Engineer: The surface our nanobody covers is a mostly helical patch on an ADP-ribosylglycohydrolase family protein from Cyanophyceae.

The target is: MRILPLVYNYKNVEFPELIQQVHDCSCITHGHLRSQMACGIYISIAICLLQGLEVKKAYLQGIENIQQIYSQEKYAGEISRFRKVLGGEIETLPVTRIHAGGYVLDTLEASLWCLLTTNSFAEAVLKAVNLGEDTDTTGAVTGGLAGIYYGIENLPKEWIEVIARKDDIVNLANRLQTAIW

The starting binder is: QVQLQESGGGTVQPGGSLKLSCSAAPEGSVFLYLMGWFRQAPGQEREFVAGIRLFYGTTYYADSVKGRFTISRDNAMNAVYLQMNSVKAEDTAVYYCAARRFYRSDYPASNFDYWGQGTQVTVSS

Structure prediction before any mutation:
């Protein structure tokens, strides 16, 4: 989750510069172009959620926005690997097509799928952890997007403490840093 | 660079059937979000006919062909087909295959990145 706070800087920098900051942050922990691209897509969608778009519209607008960066020749060798996400209908896939393994692309796909197929913060995170593989990482990445969308600060305090503790959120962010993201 | 190659055009009688094919080469080197068909009759603007999202299979049809034409794809995602049934004289046109790289919020012809050469379909008795 080190990259997620960068989403709050979207009003202060141009979109290409913000995506470069995301790639630089991702490079510290994961130096591969594919991991950088996954982080860029995640942040592009997170910005749209922060702007108040409905979850499906945020997904579609986020993947449309990122094309201004990832249509460049530099990314041509990797872009087709993101076809589940970039196809714009990931929420229509059956659970058998969603994997929560340690692979960065799987985590991106699973987090979006869980967010898009549920109607609350708790449902999204619970669905992510019930995928049965690297559930802590998938839960944390899903919780980042869901927290922005549902505004976790506006939930009753007792629900926040039952579902996620501040220490657990910090631990999830650290685990994301050491995991695929 | 993606190249689109149409085939299957020809002459068909009213009420008959025809199947158009379009292949993309080289396969797999570029992400393609959407492929589809446009047509242009003499003296008219090019108009949308049908489209399919390559990975998900979601289909789109112009009202004028809905129920008569079916768009489909190869499971390997290297080709798309337009099955034209119950054809009418007004279906006579040059049919163009087109492809779009990324999701866009609309369908105007200016949003497609690659175009085929076109194949003639003539509906006559």
């Amino acid at each position: 989750m080190r990259i997620l706070p960068l989403v709050y800087n979207y009003k202060n920098v141009e979109f290409p510069e913000l995506i470069q900051q995301v790639h630089d942050c991702s490079c510290i922990t994961h130096g591969h172009l594919r991991s950088q691209m996954a982080c860029g897509i995640y942040i592009s969608i997170a910005i749209c959620l922060l702007q108040g778009l409905e979850v499906k519209k945020a997904y579609l607008q986020g993947i449309e926005n990122i094309q201004q960066i990832y249509s460049q020749e530099k990314y041509a060798g990797e872009i087709s690997r993101f076809r589940k996400v970039l196809g714009g209908e990931i929420e229509t896939l059956p659970v058998t097509r969603i994997h929560a393994g340690g692979y960065v692309l799987d985590t991106l796909e699973a987090s979006l799928w869980c967010l898009l197929t549920t109607n609350s913060f708790a449902e999204a995170v619970l669905k992510a952890v019930n995928l049965g593989e690297d559930t802590d990482t998938t839960g944390a990445v899903t919780g980042g997007l869901a927290g922005i969308y549902y505004g976790i600060e506006n939930l009753p305090k007792e629900w926040i403490e039952v579902i996620a503790r501040k220490d657990d959120i910090v631990n999830l962010a650290n685990r994301l840093q050491t995991a695929i993201w | 660079q993606v190249q689109l190659q149409e085939s299957g055009g020809g002459t068909v009688q009213p009420g008959g059937s025809l199947k158009l094919s379009c292949s993309a080469a080289p396969e797999g080197s570029v992400f393609l979000y959407l492929m589809g068909w446009f047509r242009q009759a003499p003296g008219q603007e090019r108009e949308f006919v049908a489209g399919i999202r390559l990975f998900y299979g979601t289909t789109y049809y112009a009202d004028s062909v809905k129920g008569r034409f079916t768009i489909s794809r190869d499971n390997a995602m290297n080709a798309v087909y337009l099955q034209m049934n119950s054809v009418k004289a007004e279906d006579t046109a040059v049919y163009y295959c087109a492809a779009r790289r990324f999701y866009r919020s609309d369908y105007p012809a200016s949003n497609f990145d690659y175009w085929g050469q076109g194949t003639q379909v003539t509906v006559s008795s």

Numbering runs sequentially along each chain, with no antibody scheme. How are swaps in the binder judged?

Analyst: Every binding verdict, like every structure, is computed rather than measured. Each design is made from the current lead and compared with it, and its swaps are dropped unless it takes over.

Engineer: In CDR1, F31 rests against target I79, S80, R83 and L86, and Y33 against G87. Is binding preserved with F31V and Y33R?

Analyst: No, predicted binding is sharply reduced, and no reliable pose emerges. Valine probably covers too little, and arginine may suit the flat glycine site poorly, but their effects can't be separated.

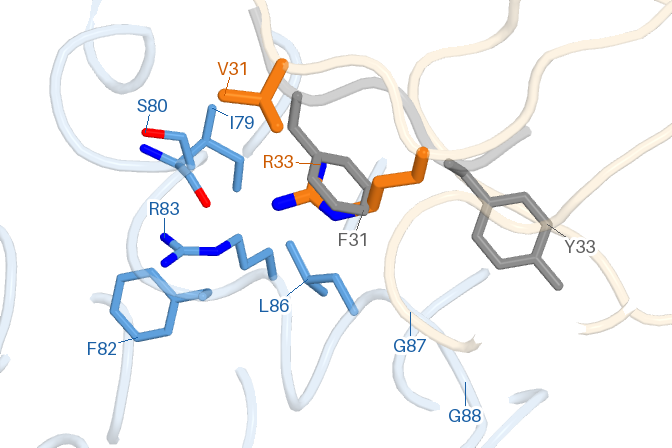
F31V and Y33R overlaid on the earlier pose near target I79, R83, L86 and G87, with old side chains gray, new ones orange and target residues blue. These views use one predicted model apiece and draw its polar contacts as dashes; a bond that most other predictions lack is treated as absent in the text.

Engineer: Binder S29 grazes target A76. Y56, in CDR2, hydrogen-bonds to the backbone of target K84 and I90 and also touches G87, E89 and L93. Does the design with S29L and Y56R bind less well?

Analyst: Yes, far less well in the prediction, with no dependable placement. Losing tyrosine's ring and hydroxyl is a plausible cause, though S29L may contribute.

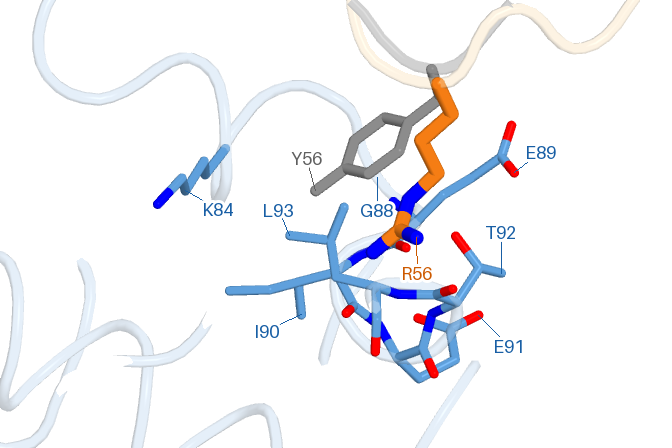
Y56R overlaid on the earlier pose near target K84, E89, I90 and L93.

Engineer: F55 in CDR2 lies against target R83 and K84, and Y103 in CDR3 against L60, I63 and E64. Do F55W and Y103F improve binding?

Analyst: No, modelled binding declines steeply and the pose is uncertain. Tryptophan may be too bulky, or the tyrosine hydroxyl may matter.

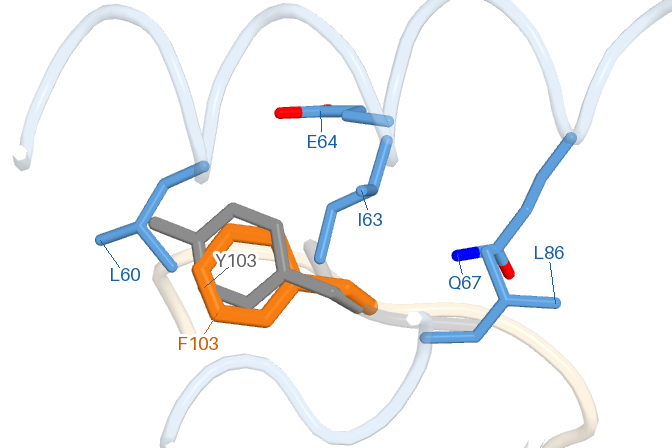
Y103F beside target L60, I63 and E64.

Engineer: F102 in CDR3 contacts target Q67, S71 and I79. How's binding affected by F102L?

Analyst: Negatively, by prediction. Leucine keeps target Q67 and picks up E64 but loses S71 and I79, suggesting that it takes the ring to span this site.

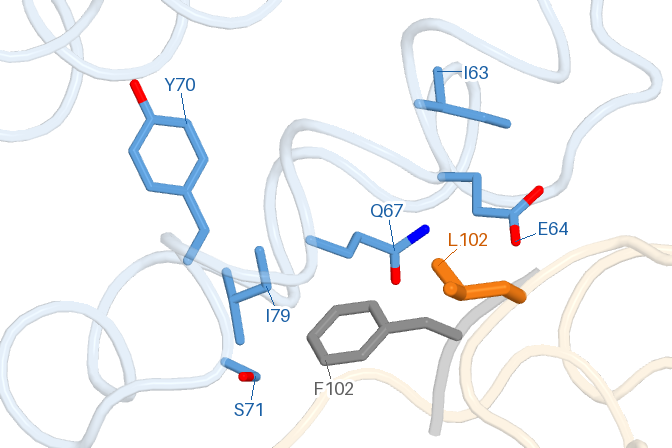
F102L among target E64, Q67, S71 and I79.

Engineer: Its neighbour R101 only brushes target S71. After R101S, does the binder hold on more or less avidly?

Analyst: Less avidly, the prediction suggests. Serine makes no lasting contact, although binder R104 now reaches target E64. These small contact changes don't explain the decline.

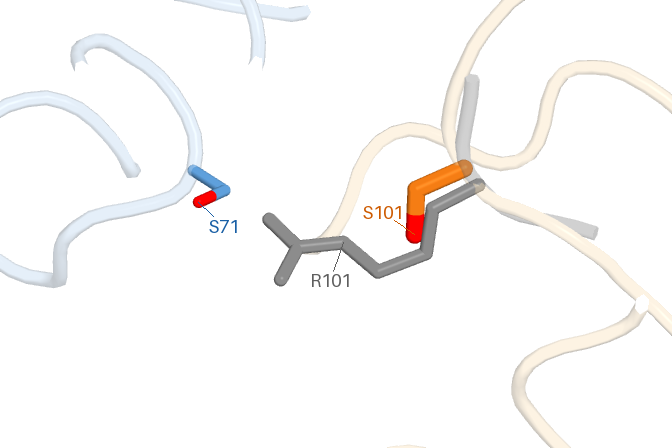
R101S beside target S71.

Engineer: Binder Y56 bonds to the target backbone at K84 and I90, while F102 spans Q67, S71 and I79. Does binding survive Y56L with F102Y?

Analyst: No, it's predicted to fall greatly, leaving no trustworthy pose. Leucine's side chain cannot make those hydrogen bonds, and the added hydroxyl at 102 might crowd its site.

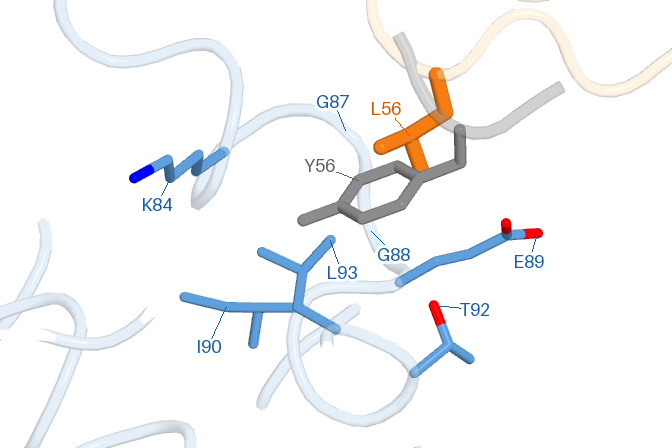
Y56L near target K84, G87, E89 and I90.

Engineer: T58 in CDR2 hydrogen-bonds to target E89, and R100 in CDR3 has no stable target contact. Do T58S and R100M weaken binding?

Analyst: No, this design is predicted to bind better and becomes the current lead. S58 keeps the bond, while binder R104 gains contact with target E64 and a hydrogen bond to Q67. CDR3 may settle differently, but neither swap can be credited alone.

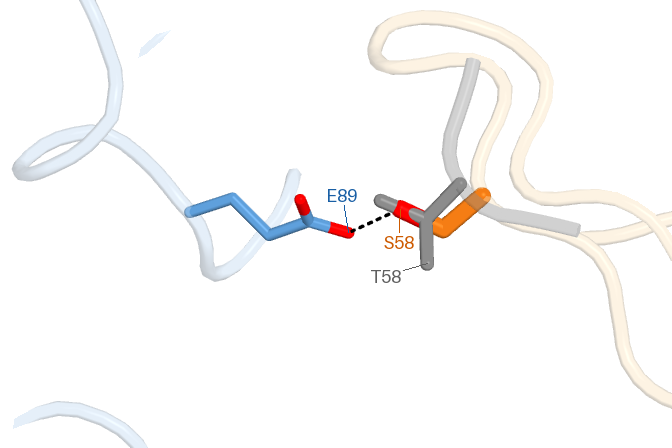
T58S beside target E89.

Engineer: Binder F31 now touches target S80, R83 and L86, and Y103 still meets L60, I63 and E64. Do F31L and Y103F improve on the current lead?

Analyst: No, computed binding declines. L31 trades target S80 for I79, and F103 keeps the same partners. The contacts hardly explain it, though the lost ring or hydroxyl could matter.

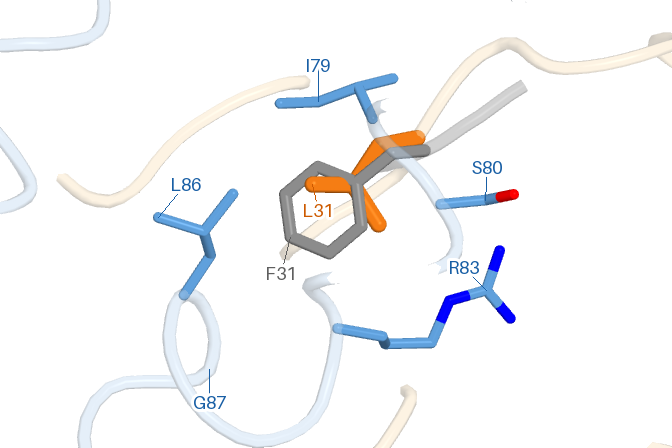
F31L among target I79, S80, R83 and L86.

Engineer: Binder Y33 leans on target G87. What does Y33A do to binding?

Analyst: It hurts predicted binding badly, and the binder has no convincing placement. Glycine leaves its backbone exposed to a flat ring, and alanine is probably too short to cover it.

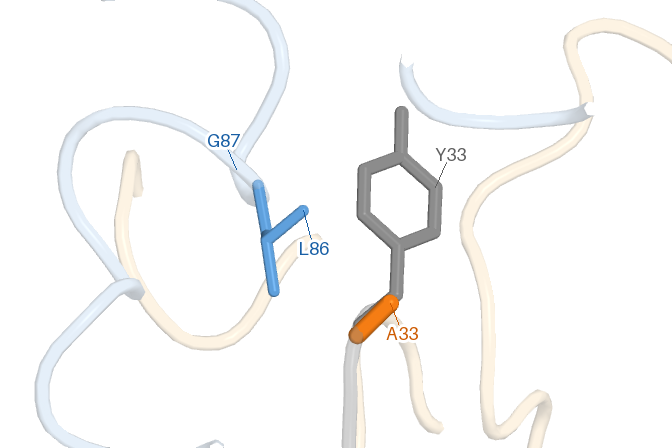
Y33A overlaid on the earlier pose near target L86 and G87.

Engineer: Binder S29 makes only glancing contact with target A76. Is binding tighter or looser after S29D?

Analyst: Tighter, as modelled, so S29D joins the current lead. Aspartate hydrogen-bonds to target S80, apparently making a marginal position useful. Its negative charge may also suit nearby target R83.

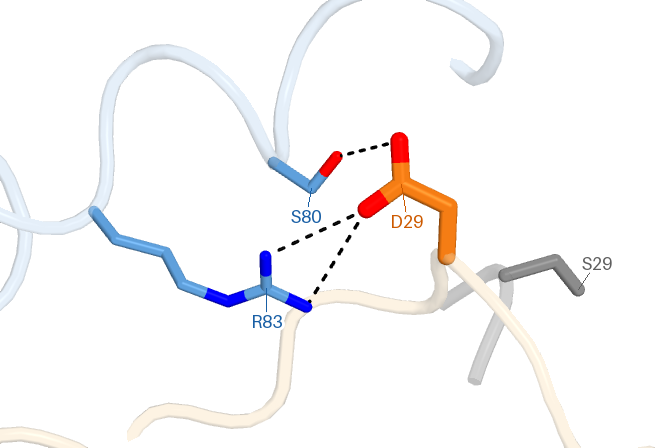
S29D beside target S80 and R83.

Engineer: Binder F55 sits against target R83 and K84, and Y103 against L60, I63 and E64. Is binding preserved with F55L and Y103W?

Analyst: No, it's expected to be much reduced, with no clear pose. Leucine may cover those long target side chains poorly, or tryptophan may not fit against the helix.

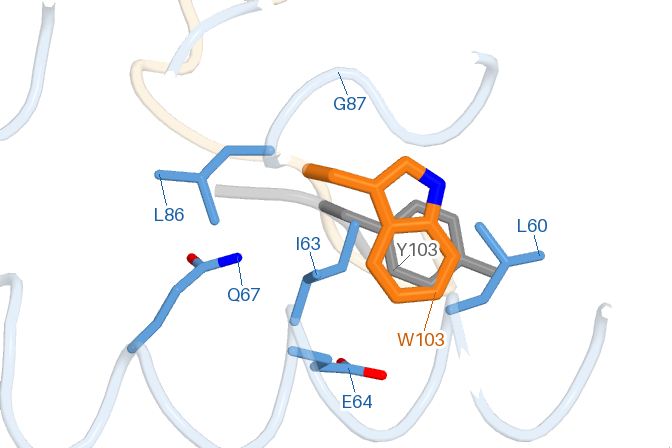
Y103W near target L60, I63 and E64.

Engineer: With binder Y33 on target G87 and Y103 on that same helix, does the design with Y33F and Y103D bind less well?

Analyst: Yes, much less well by prediction, and its placement is unresolved. Aspartate removes a ring and brings negative charge near target E64, a likely penalty, but Y33F isn't cleared.

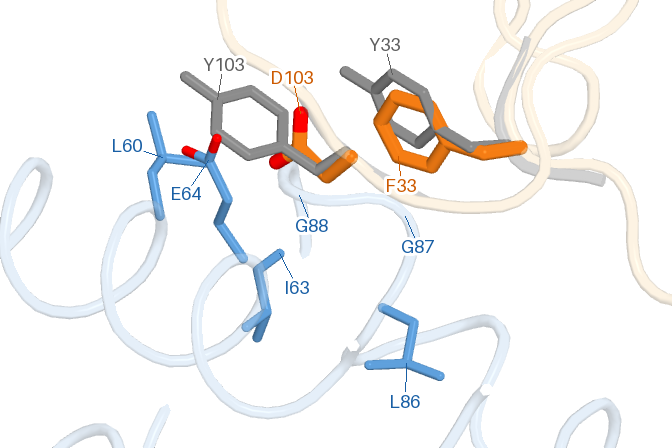
Y103D and Y33F overlaid on the earlier pose near target L60, I63, E64 and G87.

Engineer: R53 in CDR2 forms a salt bridge with target E89. Compared with the current lead, does R53N improve binding?

Analyst: Yes, predicted binding improves, and the swap is kept. Asparagine hydrogen-bonds to target E89 and the backbone of G87. A short polar side chain with both partners seems to fit better than the long charged one.

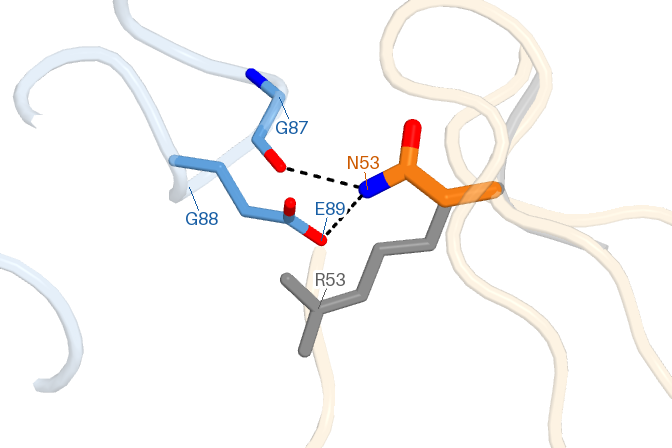
R53N beside target G87, G88 and E89.

Engineer: Binder S58 bonds to target E89, and F102 covers Q67, S71 and I79. How's binding affected by S58Y with F102H?

Analyst: Very negatively in the prediction, which settles on no firm pose. Tyrosine may overfill serine's space, and the more polar histidine may suit target I79 poorly.

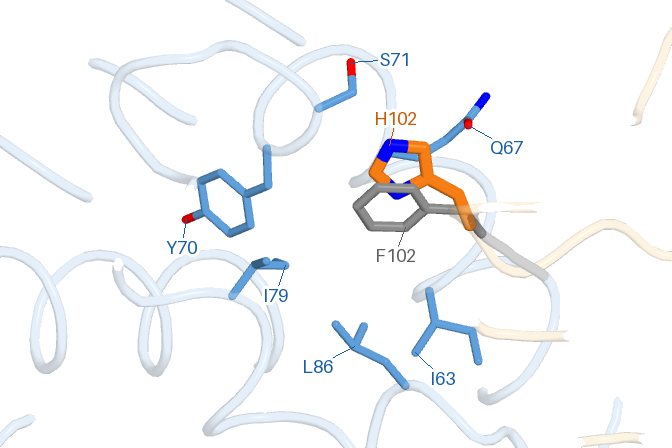
F102H overlaid on the earlier pose near target Q67, S71 and I79.

Engineer: Binder Y33 still rests on target G87. With D29 and N53 now present, does Y33A make binding more or less avid?

Analyst: Less avid, as computed, though this time a pose holds. A33 just skims target L86 and G87. Binder Y60 gains a hydrogen bond to target E89, and binder F102 trades target S71 for I66 and L86. However, binder D29 loses its bond to target S80, and binder Y103 leaves target I63. The ring at 33 may therefore help seat the whole interface.

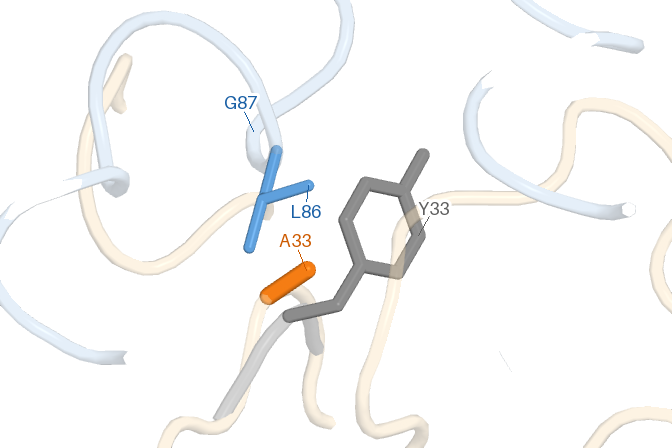
Y33A beside target L86 and G87.

Engineer: Binder N53 bonds to target G87 and E89, and Y56 to the backbone of K84 and I90. Is binding retained with N53T and Y56Q?

Analyst: No, modelled binding is greatly reduced and the pose changes. T53 has no consistent contact, while Q56 bonds to the backbone of target L60 and touches I63 and E64. CDR2 appears to lose its anchorage.

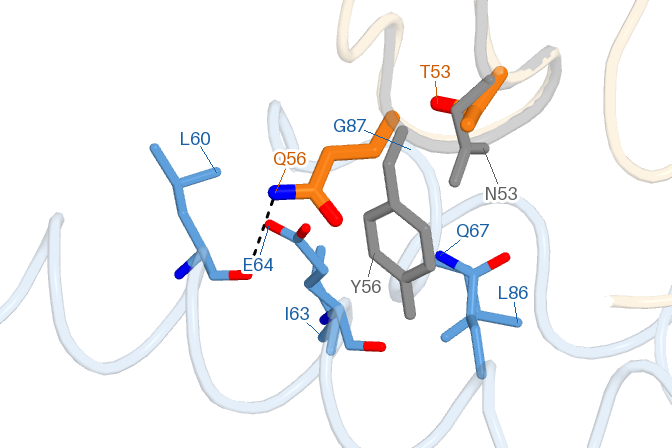
Y56Q and N53T near target L60, I63 and E64, with the old binder overlaid on the new pose.

Engineer: Binder F102 and Y103 together cover target L60, I63, E64, Q67, S71 and I79. Do F102D and Y103K weaken binding?

Analyst: Yes, severely, according to the prediction, and no credible pose remains. Charged side chains are probably poor substitutes for rings over this partly hydrophobic surface.

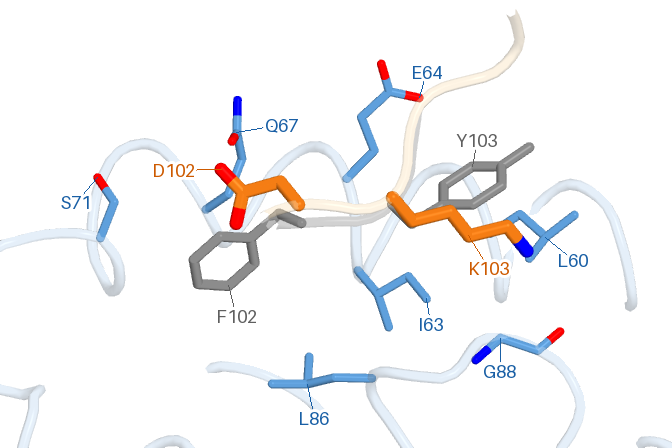
F102D and Y103K overlaid on the earlier pose near target L60, I63, E64, Q67 and S71.

Engineer: V30 in CDR1 has no persistent target contact. Does V30I improve binding?

Analyst: No, predicted binding is about on a par, so the current lead stays. Isoleucine doesn't engage the target either, which likely explains the indifference.

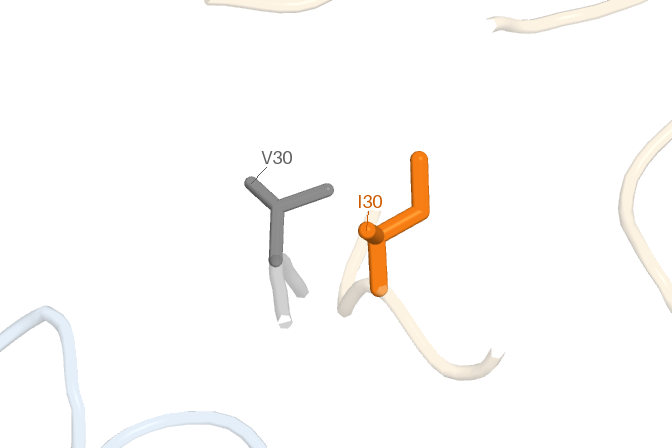
V30I, with no target residue close enough to draw.

Engineer: Which design comes out best overall?

Analyst: The one carrying S29D, R53N, T58S and R100M. It is predicted to bind far better than the start, with a confidently modelled interface.

Its sequence is: QVQLQESGGGTVQPGGSLKLSCSAAPEGDVFLYLMGWFRQAPGQEREFVAGINLFYGSTYYADSVKGRFTISRDNAMNAVYLQMNSVKAEDTAVYYCAAMRFYRSDYPASNFDYWGQGTQVTVSS

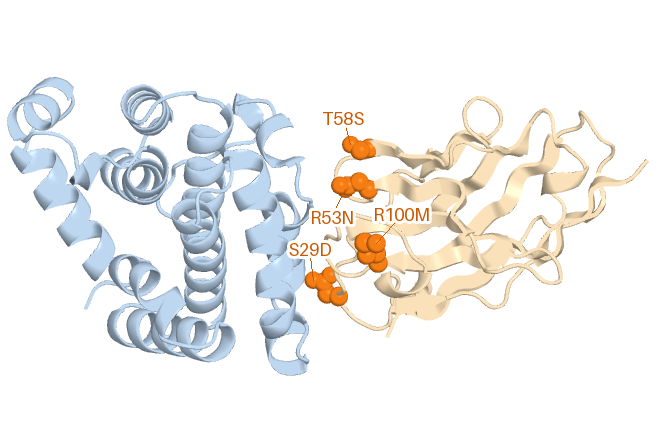
The final complex, with the target pale blue, the binder pale orange and side chains that differ from the start as orange spheres.

Engineer: So what does this target want from a binder?

Analyst: The predictions favor an aromatic core: binder F31, Y33, F55 and Y56 over the target stretch from I79 to L93, with F102 and Y103 along the helix from L60 to S71. Single swaps support the rings at 33 and 102, while evidence for the others comes from pairs.

Around that core, they favor short hydrogen-bonding side chains: binder D29 for target S80, N53 for target G87 and E89, and S58, whose benefit is inseparable from M100's, for target E89. They also favor keeping binder R101, which in the final design bonds to the backbone of target S71, as binder R104 does to target Q67.

They disfavor shrinking the rings or replacing them with charges, and even exchanging one aromatic for another fares poorly in every pair tried. The predicted gains come from leaving the core intact and adjusting the residues around it.